# Reshaping a minibinder against a DUF2249 protein, one mutant at a time

A lone tyrosine stands out in the binding site on the DUF2249 domain-containing protein from Motiliproteus, among prolines, leucines, alanines and a few charged residues. This protein was the target for a helical minibinder of 65 residues. Every complex described here was modelled, and every binding outcome was predicted from those models rather than measured.

Target sequence: MLDPDRLDAIELDVSELEPPEPLLEVFKALCQLPAGHRLQVTHRRIPYPLFEMLALSGYHHRYEQQLQQVLIQIWPGDSADPDALARLVSAAGPCE

Starting binder sequence: SMTEYLKKLVKIVPKFKDEEDFKWLAAFFKRMVKKFKKTGKKELAEILESGLKEAERKIEELRAQ

Predicted structure:
Amino acid sequence: MLDPDRLDAIELDVSELEPPEPLLEVFKALCQLPAGHRLQVTHRRIPYPLFEMLALSGYHHRYEQQLQQVLIQIWPGDSADPDALARLVSAAGPCE
Amino acid sequence: SMTEYLKKLVKIVPKFKDEEDFKWLAAFFKRMVKKFKKTGKKELAEILESGLKEAERKIEELRAQ
């Protein structure tokens, strides 16, 4: 069991992006997340759909509402499936 | 499998109540449906189209209130 407070952070700011781009950027970062790290995301609002999608892929999260933004921590659980996230990002990316 | 994953994904749509959450889901589903259709993955697109239609119905319902 990973303790998120003992993981080094990789920071991602999606607060300026419009849907679905915040979801896609978070998934992309998780696909590339190094061992021993958590993803720290700055978001404009509480993204409840993201949390459900993370749970389906085996990722844990916590969040804190701040004055003008939401700070989210994301880290892999025992059943995390980054290959599933990679396939979603590939499917949802630019049409080329 | 991606089929199984997408079936689980569309089942999350009824869990939400806010128009903004449905807008997020719709935007994501639209992007994926477009990509799956362009790459010939018709079954995957059809699964997500059902979730997209449900999210759009929820948006219409909330706006009619």

Initially, the binder's first helix lay against target Glu52, Met53, Leu56, Arg87 and Leu88. The following loop met target Tyr48, and the second helix ran from target Arg45 past Pro19 and Pro20 to Ala91 and Ala92. Each mutant was made from the best design so far, called the baseline, and compared with it. Substitutions always refer to the binder.

## 1. Tyr5Lys + Glu20Asp + Asp21Glu

Binder Tyr5 rested on target Leu56 and Leu88 and hydrogen-bonded to Ser57. Binder Glu20 grazed target Arg45, while binder Asp21 formed a salt bridge with that arginine and touched target Tyr48 and Pro49. Replacing all three was predicted to leave the binder less able to bind, so the baseline stayed.

Lys5 touched only target Ala84, and the glutamate at binder position 21 lost the salt bridge despite keeping its charge. Either loss may have mattered.

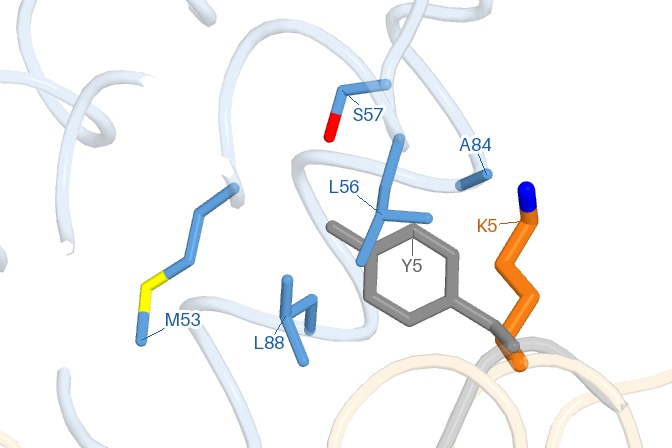
Tyr5Lys, with the old side chain in gray, the new one in orange, and target Met53, Leu56, Ser57, Ala84 and Leu88 in blue. Throughout, dashed lines are the polar contacts of just the one model drawn; only those that persist from model to model count as bonds in the text.

## 2. Met32Leu

Met32, in the binder's second helix, lay against target Leu88 and Ala92. In the modelled complex, the leucine mutant bound about as favorably as the baseline and was not kept. Leu32 met target Ala91 and Ala92, apparently trading one nonpolar contact for another of similar worth.

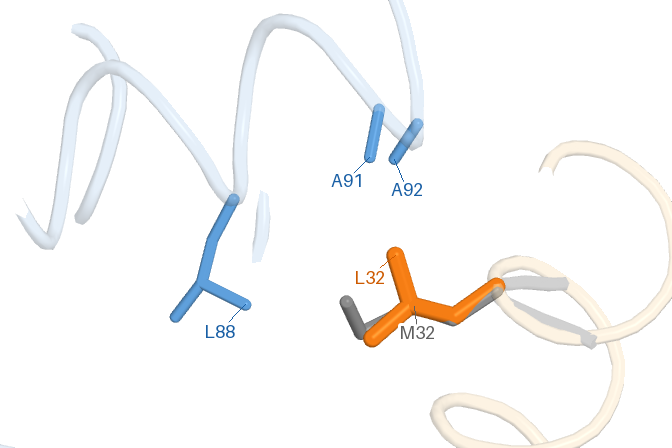
Met32Leu beside target Leu88, Ala91 and Ala92.

## 3. Pro14Ala

Pro14, late in the binder's first helix, made no lasting contact with the target. With alanine there, predicted binding was essentially unaffected, and the baseline stood. Ala14 also stayed clear of the target. Alanine usually suits a helix better than proline, but that brought no evident benefit here.

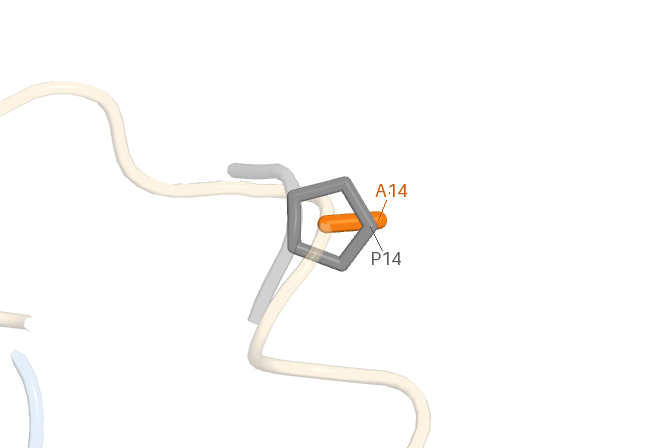
Pro14Ala, with no target residue near enough to be drawn.

## 4. Tyr5Trp + Leu25Ile

Binder Tyr5 engaged target Leu56, Ser57 and Leu88, and Leu25 in the binder's second helix touched target Pro49. The mutant was expected to bind less well and was dropped.

Trp5 kept both leucine contacts without the hydrogen bond, while Ile25 left Pro49 and merely brushed target Met53. Binder Phe16 also lost target Tyr48. The larger ring or the differently branched isoleucine may have unsettled the fit.

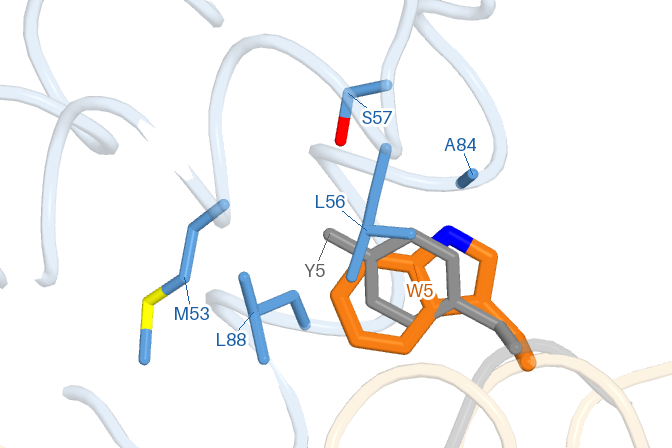
Tyr5Trp among target Met53, Leu56, Ser57, Ala84 and Leu88.

## 5. Met2Ile + Phe28Leu

Met2, at the start of the binder, touched target Arg87. Phe28, in its second helix, covered a hydrophobic patch of target Pro20, Leu23, Leu24, Phe27 and Met53. The modelled mutant bound about as favorably as the baseline, which was retained.

Ile2 still met Arg87, and Leu28 held on to Pro20, Leu23 and Met53. Leucine may have covered enough of the patch, perhaps helped by a new hydrogen bond from binder Tyr5 to the backbone of target Met53.

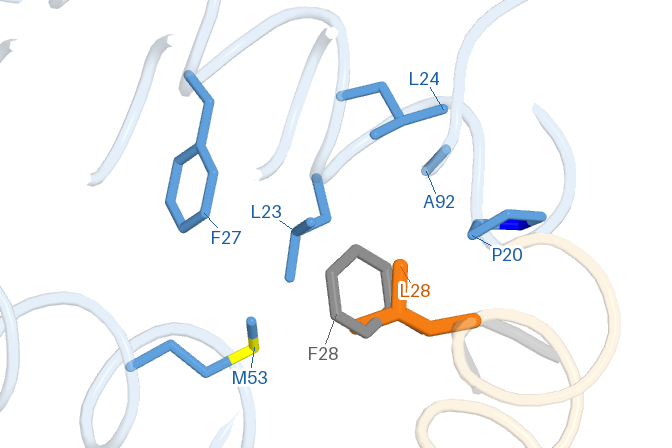
Phe28Leu with target Pro20, Leu23, Leu24, Phe27, Met53 and Ala92.

## 6. Leu9Ile

Leu9, in the binder's first helix, pressed against target Met53 and Leu56. Under Leu9Ile, computed binding was better, and this mutant became the baseline.

Ile9 only skimmed those two residues, and binder Phe28 and Arg31 lost contact with target Leu24 and Ala92, respectively. Isoleucine branches nearer the backbone and may have let the helix settle differently, but the contacts did not explain the gain.

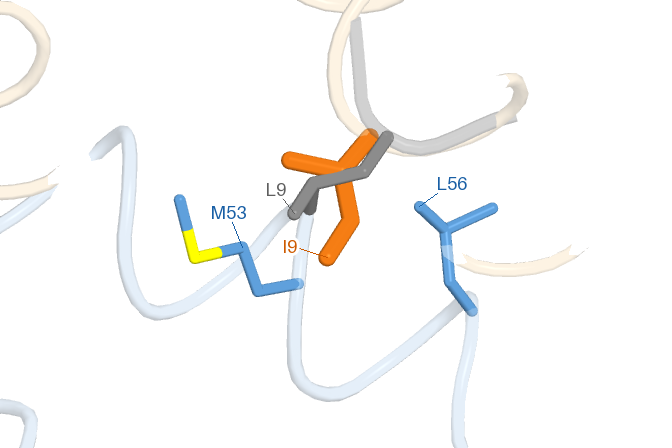
Leu9Ile next to target Met53 and Leu56.

## 7. Phe16Met + Asp21Val

Phe16, in the binder's loop, touched target Tyr48, Pro49 and Glu52, and binder Asp21 shared the tyrosine and proline. The two substitutions were predicted to weaken binding and were not carried forward.

Both new side chains reached only Pro49. Uncovering Tyr48 was a plausible cause, as was removing a negative charge near target Arg45.

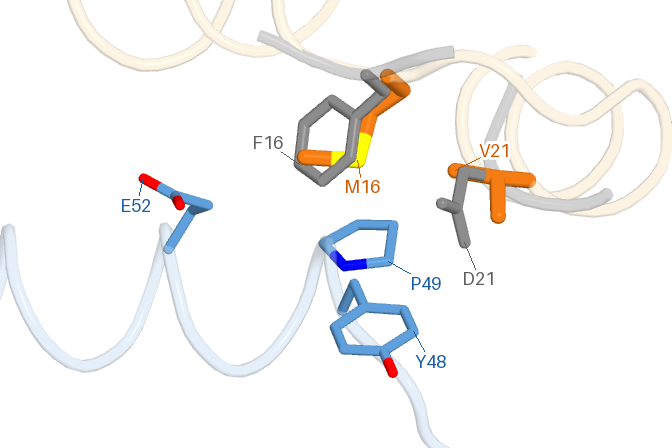
Phe16Met + Asp21Val with target Tyr48, Pro49 and Glu52.

## 8. Lys8Met

Lys8, in the binder's first helix, leaned on target Leu56. The methionine mutant was predicted to bind roughly as favorably as the baseline, and lysine was kept. Met8 made the same contact, suggesting that lysine's hydrocarbon stem already supplied the nonpolar surface needed there.

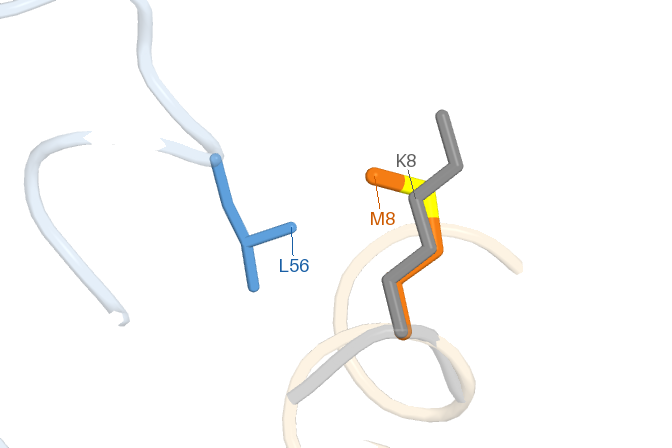
Lys8Met beside target Leu56.

## 9. Leu6Lys

Leu6, also in the binder's first helix, made only glancing contact with target Leu88. With lysine in its place, predicted binding was far worse, and the mutant was discarded.

Lys6 actually lay more firmly against Leu88. A charge in nonpolar surroundings is costly, and the leucine may also have supported the binder's own core. A residue with little target contact can still be hard to replace.

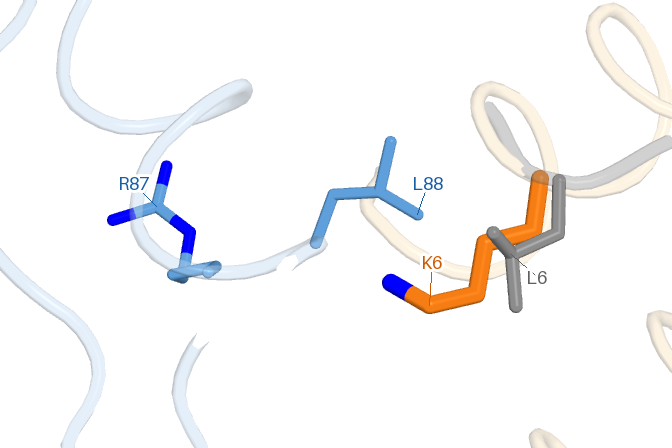
Leu6Lys near target Arg87 and Leu88.

## 10. Leu6Phe + Phe16Lys + Leu25Val

Binder Leu6 grazed target Leu88, binder Phe16 spanned target Tyr48, Pro49 and Glu52, and binder Leu25 shared Pro49. This combination was expected to leave the binder far less able to bind, and the baseline stood.

Phe6 reached target Ala91, Lys16 kept only Tyr48, and Val25 stayed on Pro49. The salt bridge from binder Lys15 to target Glu52 disappeared, although one formed between binder Asp18 and target Arg45. Crowding at position 6 and poorer coverage by the loop could both have contributed.

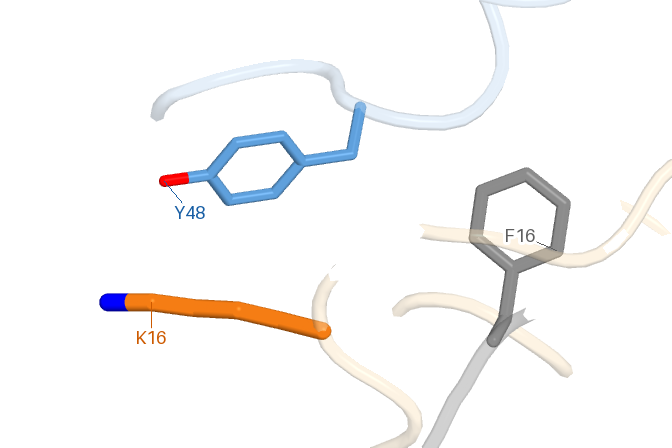
Phe16Lys beside target Tyr48, with the old binder laid onto the new pose.

## 11. Met2Trp + Tyr5Val + Phe28Ile

In this baseline, binder Met2 touched target Arg87, binder Tyr5 engaged target Ser57, Ala84 and Leu88, and binder Phe28 met target Leu23, Met53 and Leu88. The modelled mutant bound far less favorably and was set aside.

Trp2 added Leu88, and Ile28 lay against target Pro20, Leu23, Leu24 and Ala92, but Val5 had no persistent contact. Valine was probably too short to replace the ring, though its effect was not isolated.

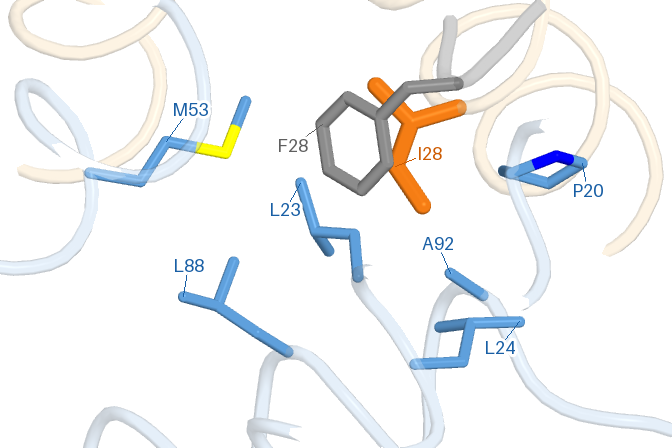
Phe28Ile among target Pro20, Leu23, Leu24, Met53, Leu88 and Ala92.

## 12. Ile12Leu + Trp24Glu + Lys58Arg

Ile12, in the binder's first helix, touched target Glu52 and Met53. Trp24, in its second, covered target Pro19, Leu23, Pro49 and Leu50, while Lys58, in its third, lay off the interface. Under these substitutions, predicted binding was better, and all three entered the baseline.

Leu12 met target Glu52 and Leu56, Glu24 retained Pro19 and Leu23, and Arg58 remained out of contact. Binder Phe28 gained target Pro20, Leu24 and Ala92. Removing the bulky tryptophan may have let that ring seat more fully, but no single substitution could be credited.

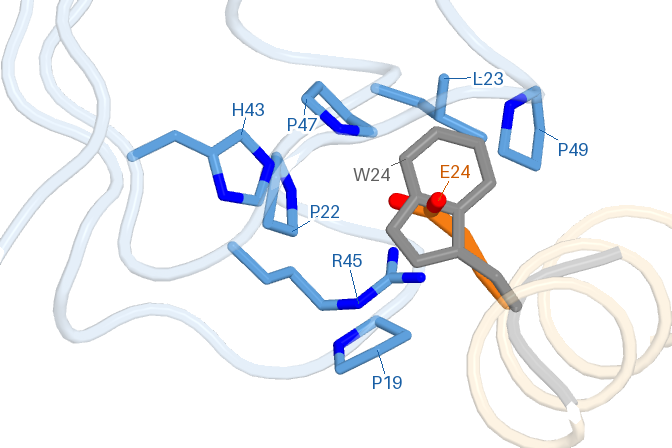
Trp24Glu with target Pro19, Pro22, Leu23, His43, Arg45, Pro47 and Pro49.

## 13. Lys35Phe

Lys35, late in the binder's second helix, hydrogen-bonded to the backbone of target Ser90 and Pro94 and touched Ala91 and Cys95. Phenylalanine was predicted to leave the binder about as able to bind, and was not adopted.

Phe35 kept only Ala91. The lost hydrogen bonds were probably worth little, as often happens at an exposed edge where water competes for them.

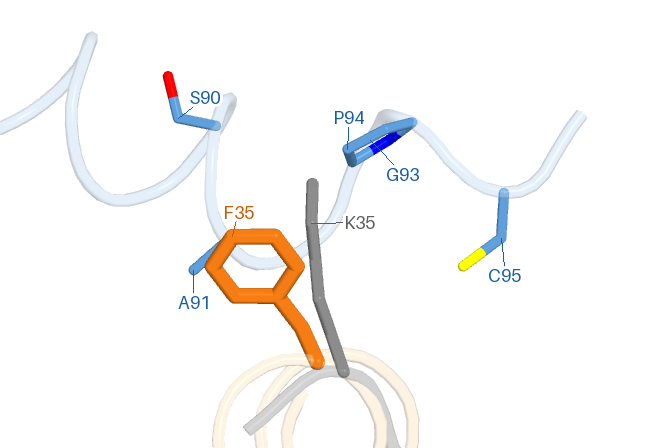
Lys35Phe near target Ser90, Ala91, Gly93, Pro94 and Cys95.

## 14. Phe16Asp

Binder Phe16 still rested on target Tyr48, Pro49 and Glu52. In the modelled complex, the aspartate mutant bound less favorably than the baseline and was dropped.

Asp16 touched only Tyr48, binder Asp21 lost that tyrosine, and binder Lys15 lost its salt bridge to Glu52. A short, negative side chain likely covered this surface poorly and may have repelled the target glutamate.

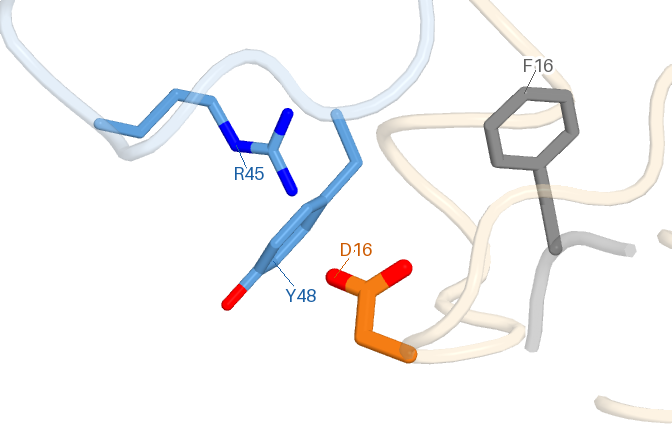
Phe16Asp with target Arg45 and Tyr48, the old binder superimposed on the new pose.

## 15. Tyr5Met + Asp21Leu + Lys35Val

All three original binder residues made polar links alongside their packing: Tyr5 to target Ser57, Asp21 to target Arg45, and Lys35 to the target backbone. With them replaced, computed binding was far worse, so the baseline remained.

Met5 only brushed target Ser57 and Leu85, Leu21 kept just target Pro49, and Val35 just target Ala91. Since Lys35Phe had shed the backbone bonds without apparent cost, the missing ring and salt bridge were the likelier causes.

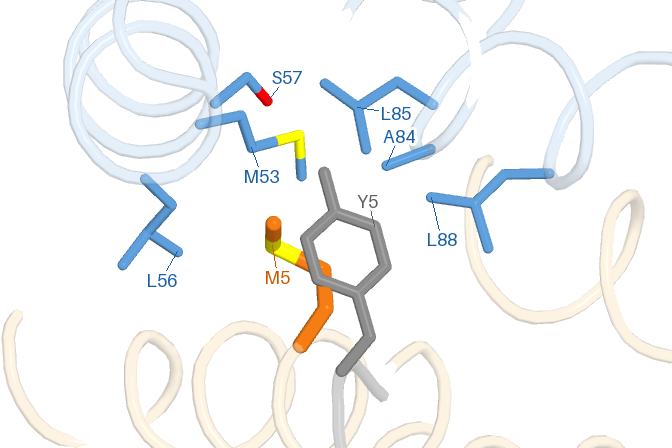
Tyr5Met among target Met53, Leu56, Ser57, Ala84, Leu85 and Leu88.

## 16. Asp21Phe + Met32Phe

Binder Asp21 paired with target Arg45 and touched Tyr48 and Pro49, while binder Met32 lay on target Ala91 and Ala92. The two phenylalanines were expected to reduce binding and were not kept.

Phe21 preserved the packing but could not form the salt bridge, and Phe32 added target Leu24 and Leu88. The extra nonpolar contact may have failed to repay the lost charge pair, or the larger rings may have crowded the interface.

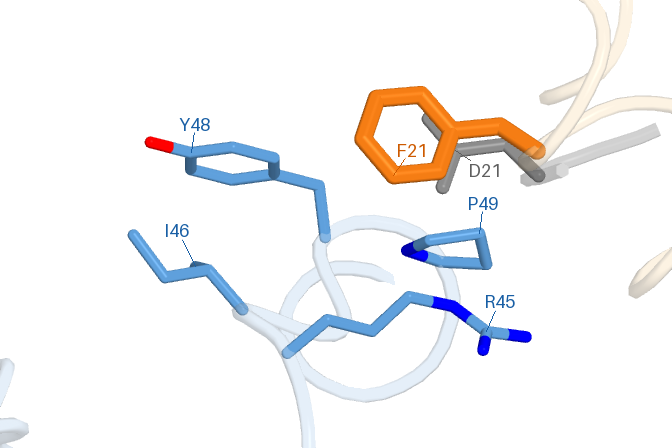
Asp21Phe beside target Arg45, Ile46, Tyr48 and Pro49.

## 17. Met2Phe + Tyr5Phe

Binder Met2 touched target Arg87, while binder Tyr5 met target Ala84 and Leu88 and hydrogen-bonded to Ser57. The mutant was predicted to bind more favorably than the baseline and replaced it.

Phe2 reached both Arg87 and Leu88. Phe5 gave up the hydrogen bond, kept its other contacts and added target Leu56. The hydroxyl thus appeared dispensable, and the two rings probably suited this leucine-rich surface, though their shares of the gain were unknown.

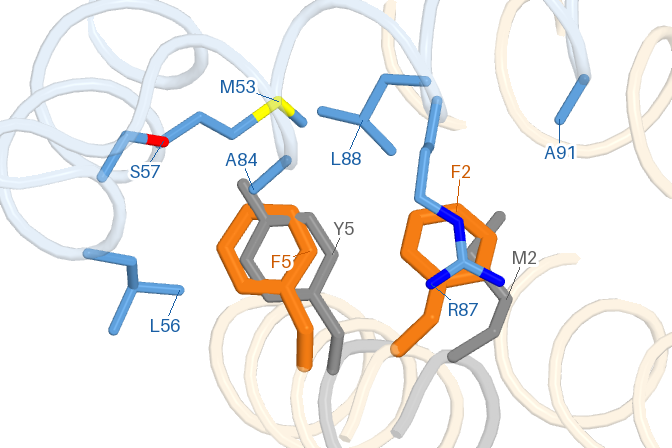
Met2Phe + Tyr5Phe with target Met53, Leu56, Ser57, Ala84, Arg87, Leu88 and Ala91.

## 18. Ile9Leu + Phe16Met + Lys41Glu

Binder Ile9 now touched target Leu88, binder Phe16 covered target Tyr48, Pro49 and Glu52, and Lys41 sat in a binder loop off the interface. Under these substitutions, predicted binding was about the same, and the baseline was kept.

Leu9 retained Leu88, Met16 held Tyr48 and Pro49, and Glu41 made no stable contact. Methionine's adequacy here pointed toward Asp21Val as the trouble in mutant 7. Isoleucine's earlier advantage at position 9 may have depended on its surroundings or been offset here.

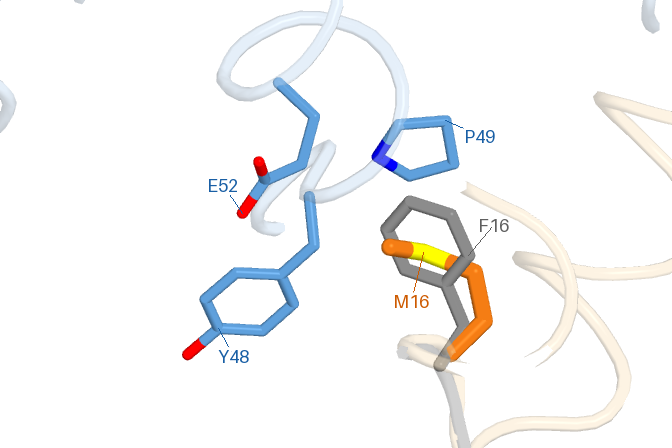
Phe16Met next to target Tyr48, Pro49 and Glu52.

## 19. Met32Leu

This substitution recurred in a baseline where binder Met32 touched target Ala91 and Ala92. It was predicted to leave the binder about as able to bind, and methionine stayed. Leu32 met the same alanines, suggesting that either medium-sized nonpolar side chain sufficed.

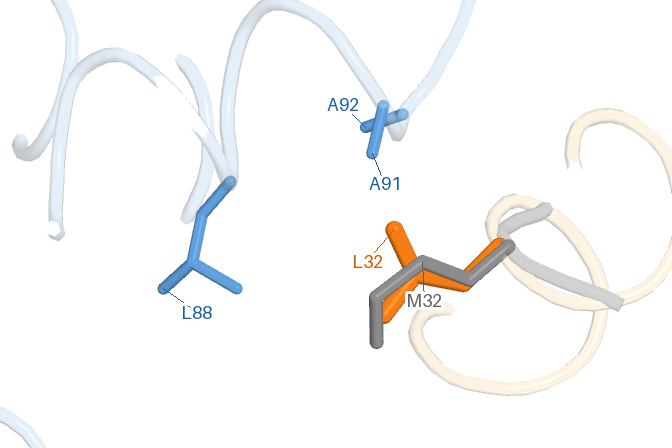
Met32Leu with target Leu88, Ala91 and Ala92.

## The resulting design

The best design overall was mutant 17, which carried Met2Phe + Tyr5Phe + Leu9Ile + Ile12Leu + Trp24Glu + Lys58Arg. Its predicted binding was far better than that of the starting binder, and its interface was modelled with confidence.

Final binder sequence: SFTEFLKKIVKLVPKFKDEEDFKELAAFFKRMVKKFKKTGKKELAEILESGLKEAERRIEELRAQ

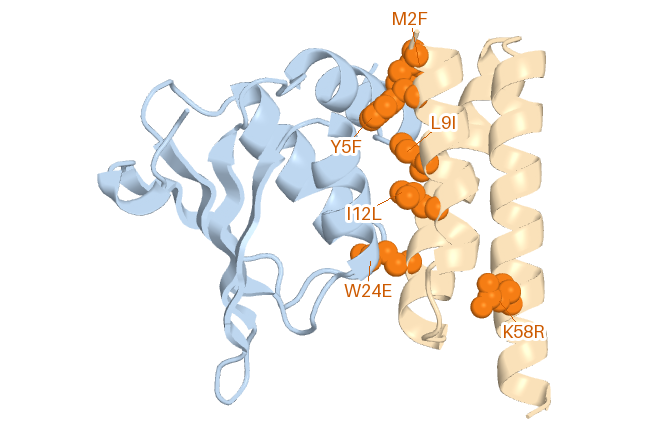
The whole final complex, with the target in pale blue, the binder in pale orange and the side chains that differ from the start as orange spheres.

## What this target wants from a binder

The predictions favored a nonpolar face on the first helix, directed at target Leu56, Ala84 and Leu88. The best version had phenylalanine at binder positions 2 and 5, isoleucine at 9 and leucine at 6 and 12.

Around target Tyr48 and Pro49, they favored a sizeable nonpolar side chain at binder position 16, either phenylalanine or apparently methionine. Salt bridges flanked it, from binder Lys15 to target Glu52 and from binder Asp21 to target Arg45. On the second helix, binder Phe28 covered the patch around target Pro20, Leu23 and Met53, where leucine also seemed acceptable. Binder position 24 did not need tryptophan, and positions 8, 14, 32 and 35 tolerated the single substitutions tried.

The clearest things to avoid, according to the predictions, were lysine at binder position 6 and aspartate at 16, each unfavorable on its own. Every mutant that replaced Asp21, or put lysine, tryptophan, valine or methionine at position 5, also fared worse. Those substitutions always came with others, so the evidence was less direct, but it favored keeping a short acidic side chain at 21 and a single aromatic ring at 5.